A surface that mixes hydrophobic side chains with many carboxylates poses a double problem: a binder must cover the nonpolar groups without stranding the nearby charges away from water. Such a surface was presented by the helices of a hemerythrin HHE cation binding domain-containing protein from Burkholderiales, here the target of a 94-residue minibinder. All structures and effects on binding below were predicted by computation, and none was measured.

Target sequence: MTCRPGRHARATAPDAVRARNLPALRGEAGVPAPHQERTVDKSKIPADQAEALGALMDDHRAVKKQFKAFKDTEDRDEKESIALDVCHQLTVHATIEEEIFYPALRGVSEEIDDMLDEAQVEHQVAKDLIAAIEEDPAGDMLEANFTVLSEYVSHHVEEEEGELFKNVIKEKVELRDVAQTMAARKEELMRETA

Starting binder sequence: MKKEKNLSKKEREKEKKKEEARYRALLAKLYAKRLEELLEKEASGSGAESELRALYRVGKKLLGIDFAEFFFENGDIDTSSPEFRKLEKMIREQ

In silico complex, binder last:
């Protein structure tokens, strides 16, 4: 194995990225208030946003229920089945957000744009976890990988509902057409993969 | 949960710490992978500045790693930096 110092000790980093904005994120805000206002009350969502945000929250609750079901069963075949169903549901959910929900929010405010960029990072990490599970659902790493996925997705959901959704409500983003488009896309995706 | 009720308090705490370490180690590996992908995207001219800034924010929030501190002034990764070693240690805790 060749461990040449220059190659092993280095990753390529463009000078523009290194020189410009990376330090600007040190000590920046985004310190979340402790659990205060972390969960949006569905009954208090404005009527023109309620269908879209409510549908996404329903997806979140459905997946969290499956996280618990996975933990509660001792049957390995059931664990595999639950894990694959969750991975599929998360893939559909992320697709709807990336194709429809997030683009509808882009440009509304700088805070929302930053949160969407963060969500995209988290989506890619979640997709990597999903891929690891789907590659070998019968393997020895199933429980470990799914536990990490479930914890990671739960964190993502907390931030989305606690920060992003509250900003969407504050900025009064119109979502009635978005809700209809998301519902139609979800039906289409579920049929394609049923 | 019946399968966890038979553990002593000390054993439950030990198991929780192992789970937390596995969580951090796997996420650290995935964030390092994502960092490499985004640096490569930026180097190719496709533009990744906003994605890199978001990665740094999320990485600091979730892992306590300040990726901006990985680099020499010339843009090369400084593998001797305290933050880079912190990431390496986190990955090895699996």
């Amino acid at each position: 194995m060749t461990c040449r110092p220059g190659r092993h000790a280095r990753a390529t980093a463009p000078d523009a990225v290194r020189a410009r904005n990376l330090p600007a994120l040190r000590g920046e805000a985004g310190v979340p208030a402790p659990h205060q206002e972390r969960t949006v009350d569905k009954s208090k969502i404005p009527a023109d946003q309620a269908e879209a945000l409510g549908a996404l929250m329903d997806d979140h609750r459905a997946v969290k229920k499956q996280f618990k079901a996975f933990k509660d069963t001792e049957d390995r075949d059931e664990k595999e089945s639950i894990a694959l169903d969750v991975c599929h549901q998360l893939t559909v959910h992320a697709t709807i957000e990336e194709e429809i929900f997030y683009p509808a929010l882009r440009g509304v405010s700088e805070e929302i744009d930053d949160m969407l960029d963060e969500a995209q990072v988290e989506h890619q990490v979640a997709k990597d976890l999903i891929a690891a599970i789907e590659e070998d659902p019968a393997g020895d790493m199933l429980e470990a990988n799914f536990t990490v996925l479930s914890e990671y997705v739960s964190h993502h959901v907390e931030e989305e509902e606690g920060e992003l959704f509250k900003n969407v409500i504050k900025e009064k983003v119109e979502l009635r057409d978005v809700a209809q488009t998301m519902a139609a896309r979800k039906e289409e995706l579920m049929r394609e993969t049923a | 949960m019946k399968k966890e009720k038979n553990l002593s308090k000390k054993e439950r705490e030990k198991e929780k710490k192992k789970e937390e370490a596995r969580y951090r180690a796997l996420l650290a590996k995935l964030y390092a992978k994502r960092l490499e992908e985004l640096l490569e995207k930026e180097a190719s001219g496709s533009g990744a500045e906003s994605e890199l800034r978001a990665l740094y924010r999320v990485g600091k929030k979730l892992l306590g790693i300040d990726f901006a501190e990985f680099f020499f002034e010339n843009g090369d990764i400084d593998t001797s930096s305290p933050e880079f070693r912190k990431l390496e240690k986190m990955i090895r805790e699996q």

In the starting model, the binder's first helix lay against target V121, V125, L129, V148 and Y152, while its second faced the acidic D114, D117, E118, E122 and E159. Each design was compared with the parent sequence, meaning the best found up to that point.

The first design carried E69V, at a binder loop position with no steady target contact. Predicted stability was essentially unchanged. The pose shifted and the valine grazed target R26, apparently too lightly to matter.

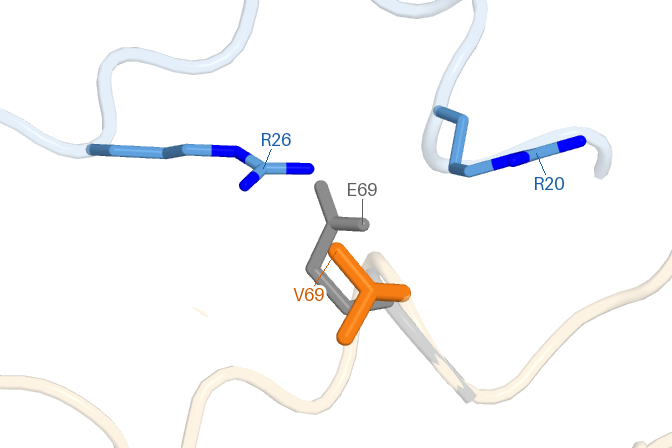
E69V near target R20 and R26, with the old side chain gray, the new one orange and target residues blue. Only one of the repeated predictions is pictured each time, with dashes for its possible hydrogen bonds; the discussion ignores those that don't recur across predictions.

In R34Y/L62P/D76N, the replaced R34 had rested on target Q124, L62 on Y152 and H155, and the loop residue D76 lightly on A11. The modelled interface held level. Y34 reached both V121 and Q124, whereas P62 and N76 made no lasting contact. Added packing may have offset what was lost.

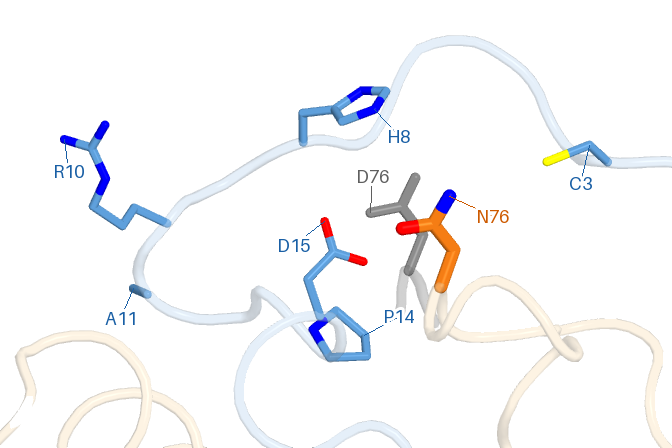
D76N beside target C3, H8, R10, A11, P14 and D15.

K3M/Y31D/R57E altered a free loop lysine and two interface residues. Y31 had packed against target V121, V125 and Y152 and hydrogen-bonded to Y152, while R57 formed salt bridges with D114 and E118. The combination was predicted to destabilize the complex severely, and no reliable pose emerged. A carboxylate on the hydrophobic patch and another facing acidic residues were both plausible causes.

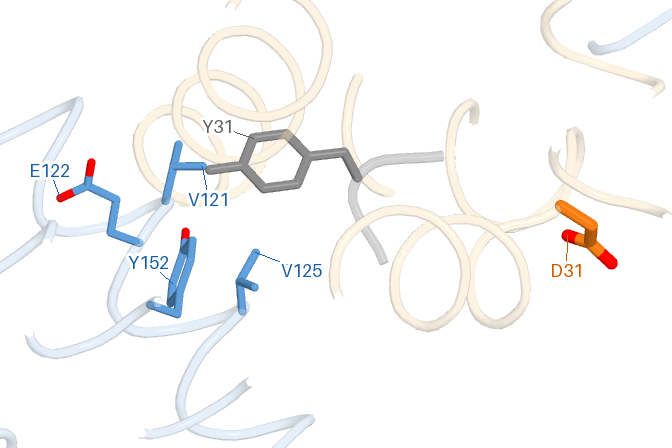
Y31D superimposed on the parent's pose, with target V121, E122, V125 and Y152.

Next came L39A/A54K/K60A. Binder L39 had contacted target A13, A54 sat against D117 and E118, and K60 brushed R26 and G27. A large predicted loss followed, with no dependable binding arrangement. Lysine might seem suited to acidic neighbors, but position 54 may have lacked room for it; the other substitutions could also have contributed.

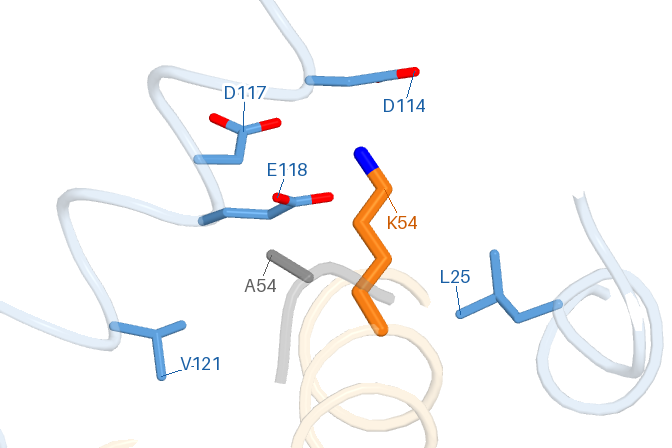
A54K placed in the parent's pose among target L25, D114, D117, E118 and V121.

K61R exchanged a second-helix lysine that formed salt bridges with target E118 and E159. It was predicted to stabilize the complex and became the parent sequence. In the shifted pose, arginine paired with E118 and E122, although binder L62 lost contact with Y152. The charge was conserved, so the advantage probably lay in the reach and broad hydrogen-bonding edge of the guanidinium group.

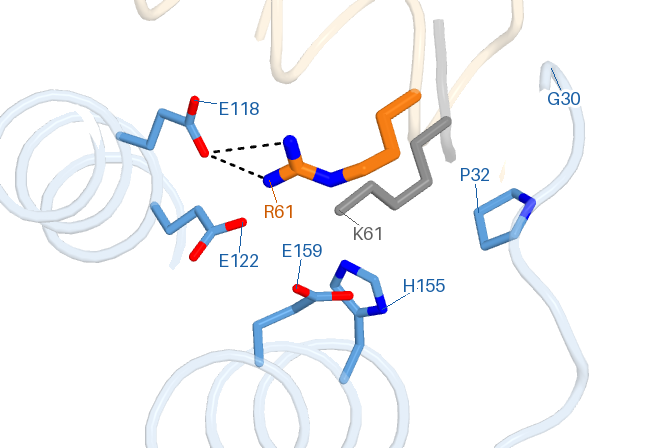
K61R with target G30, P32, E118, E122, H155 and E159.

A54G removed the methyl group that lay against target D117 and E118. The modelled interface deteriorated sharply, leaving no trustworthy pose. Glycine offers less packing surface and favors helices less than alanine does, and either effect could explain this.

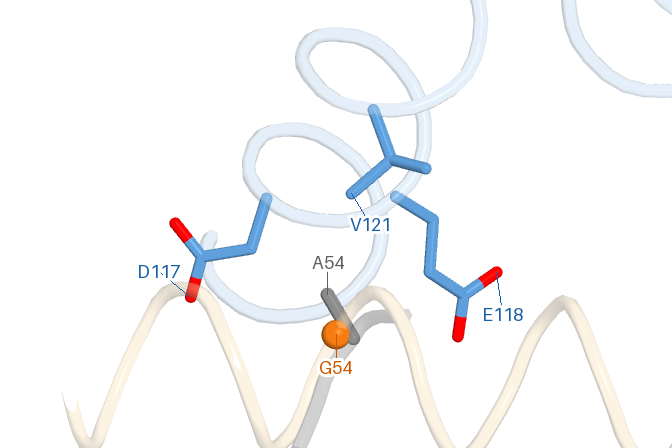
A54G overlaid on the parent's pose beside target D117, E118 and V121.

K3N changed a loop residue near the binder's amino terminus that had no regular target partner. The prediction was about the same as for the parent sequence. Asparagine likewise stayed out of the interface.

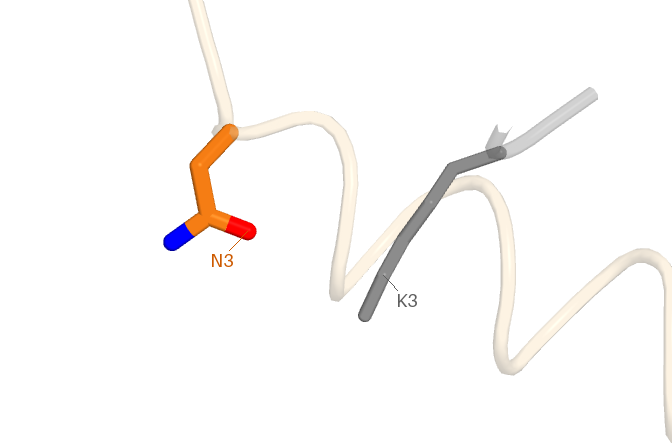
K3N with the old binder laid onto the new pose and no target residue close enough to draw.

L30T replaced a first-helix leucine that packed against target V125, D128 and L129. The predicted loss was large, and the binder could not be placed with confidence. Threonine is shorter, more polar and branched close to the backbone, so it probably could not cover this nonpolar patch.

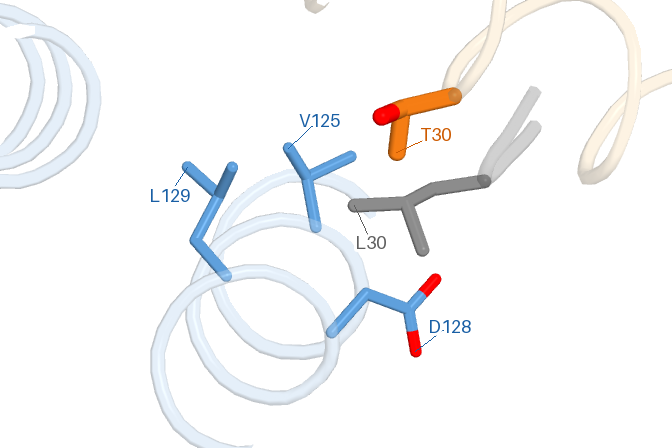
L30T next to target V125, D128 and L129.

A32R introduced a charge at a first-helix position lacking steady target contact. There was no appreciable predicted gain or loss. The arginine found no partner either, suggesting that added positive charge did little unless it faced a carboxylate.

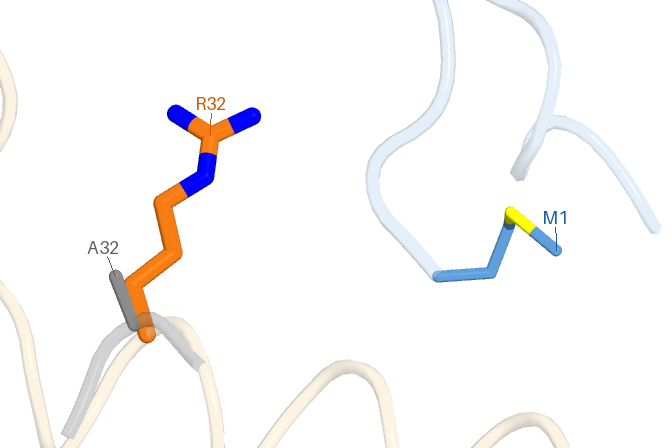
A32R with target M1.

Y31F/E51M/L55F involved the tyrosine hydrogen-bonded to target Y152 and two second-helix residues: E51 skimmed V121, and L55 packed against it. This design was predicted to destabilize the complex greatly. F31 retained V125 and Y152 but lost V121 and the hydrogen bond, M51 met D117 and Q120, and F55 stayed on V121. Binder Y23 also moved away from E151 and Y152. The missing hydroxyl or the extra bulk at 55 may have displaced the first helix.

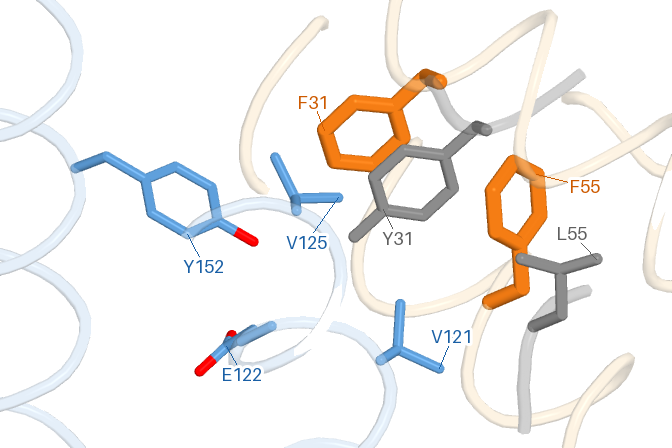
Y31F and L55F with target V121, E122, V125 and Y152.

In Y23F/R34Q/L62I, Y23 had lain across target V148, E151 and Y152, R34 on Q124, and L62 on H155. The modelled interface neither improved nor deteriorated noticeably. F23 kept V148 and E151, and I62 kept H155. Q34 packed on V121 and Q124 and hydrogen-bonded to the V121 backbone, while binder L30 lost V125. These changes may have roughly cancelled.

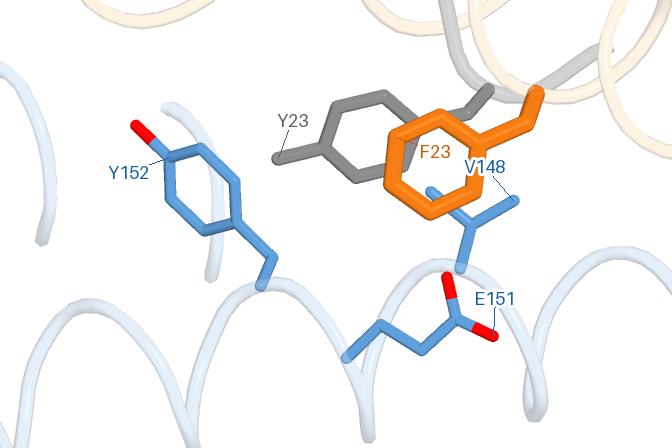
Y23F against target V148, E151 and Y152.

R34I/Y56G/R61Q replaced the arginine on target Q124, a second-helix tyrosine without steady target contact, and the arginine bridging E118 and E122. The result was a heavy predicted loss with no credible pose. Glutamine could not supply those salt bridges, and glycine may have loosened the helix, but their effects could not be separated from that of isoleucine.

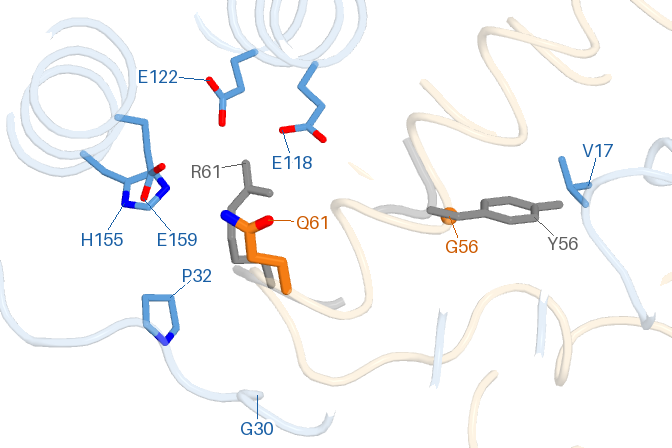
R61Q and Y56G mapped onto the parent's pose, with target V17, G30, P32, E118, E122, H155 and E159.

Y23F/L26T/E73A again altered the ring on target V148, E151 and Y152, together with L26, which touched L129 and V148, and the noncontacting loop residue E73. The modelled interface improved, and all three substitutions entered the parent sequence. F23 preserved the tyrosine's contacts, T26 touched only V148, and A73 remained free. The contacts did not explain the gain, and Y23F had already appeared in a neutral combination, so no single substitution could be credited.

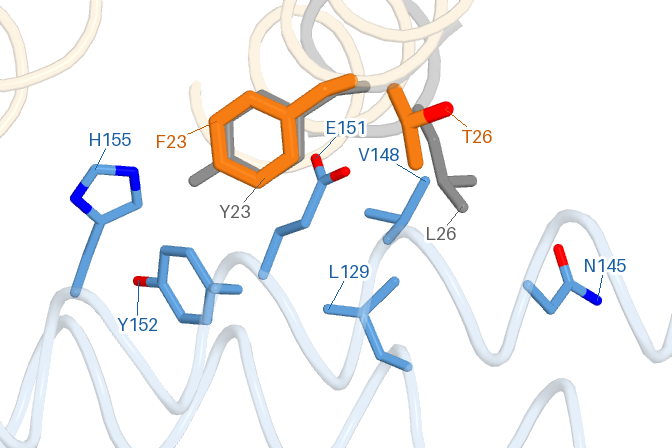
Y23F and L26T with target L129, N145, V148, E151, Y152 and H155.

A54G/L62I/I65V changed the alanine against target D117 and E118, the leucine now on both Y152 and H155, and a loop isoleucine without steady contact. Predicted stability fell steeply. G54 only grazed D117, E118 and V121, I62 scarcely reached H155, and V65 remained unengaged; binder L30 also lost D128. Given its earlier effect alone, glycine was the likeliest cause.

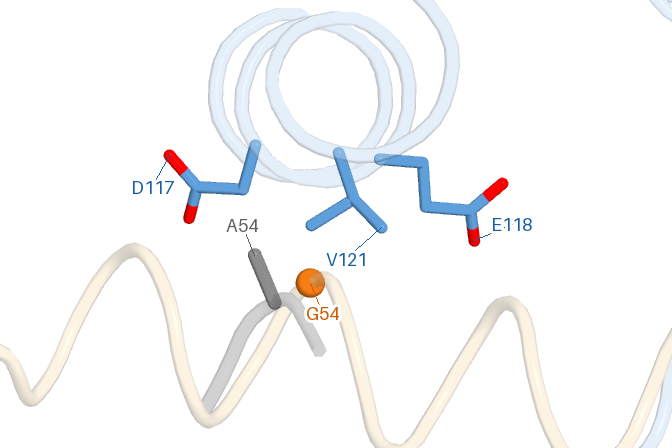
A54G, from the triple substitution, near target D117, E118 and V121.

A54G was then made alone in the same parent sequence, again removing the methyl beside target D117 and E118. It too gave a large predicted loss. Glycine made only glancing contacts, and new interactions elsewhere, including a hydrogen bond from binder S50 to target D117, did not compensate. The other two substitutions were therefore unnecessary for a loss of this kind.

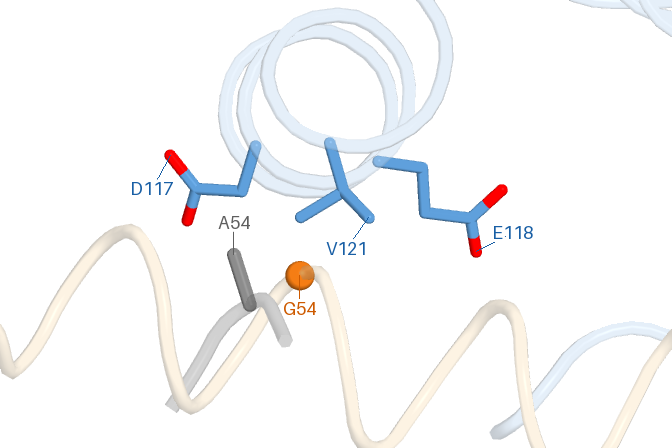
A54G as a single substitution, with target D117, E118 and V121.

S46E/N74F/E83Q affected peripheral positions. S46 in a loop and E83 in the third helix had no steady target contact, and the loop residue N74 lightly touched target P14 and A16. The modelled interface deteriorated. The pose shifted and none of the new side chains engaged the target, leaving the cause unclear.

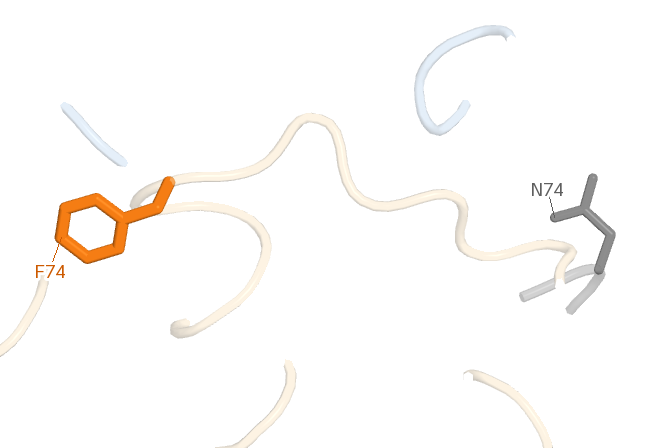
N74F with the old binder laid onto the new pose and no target residue within drawing range.

The best design overall carried Y23F/L26T/K61R/E73A. It showed a large predicted gain over the start, and its interface was modelled with confidence.

Final binder sequence: MKKEKNLSKKEREKEKKKEEARFRATLAKLYAKRLEELLEKEASGSGAESELRALYRVGKRLLGIDFAEFFFANGDIDTSSPEFRKLEKMIREQ

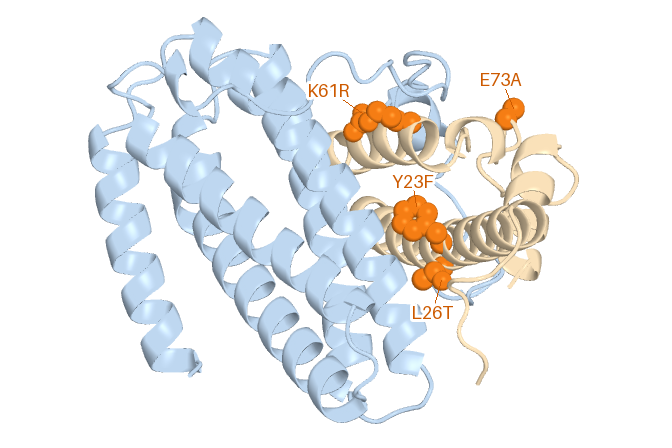
The final complex, with the target pale blue, the binder pale orange and side chains differing from the start as orange spheres.

The predictions favored a binder that covered the target's hydrophobic patch and placed positive charges along its acidic border. On the first helix, this meant leucine at 30 against target V125 and L129, an aromatic ring at 23 over V148 and Y152, and tyrosine at 31, packing on V121 and V125 and hydrogen-bonding to Y152. Binder L27 added packing on Y152, and K33 paired with target D128. On the second helix, alanine was favored at 54, close against target D117 and E118, with L55 on V121. Arginine at 57 served target D114 and E118, and arginine at 61, preferred over lysine, reached E118, E122 and E159 in the final model. Positions 34 and 62 appeared more tolerant.

The clearest substitutions to avoid, each predicted to be harmful alone, were threonine at 30 and glycine at 54. Replacing Y31, putting lysine at 54 or removing the positive charge at 57 or 61 also accompanied large predicted losses, though only in combination with other changes.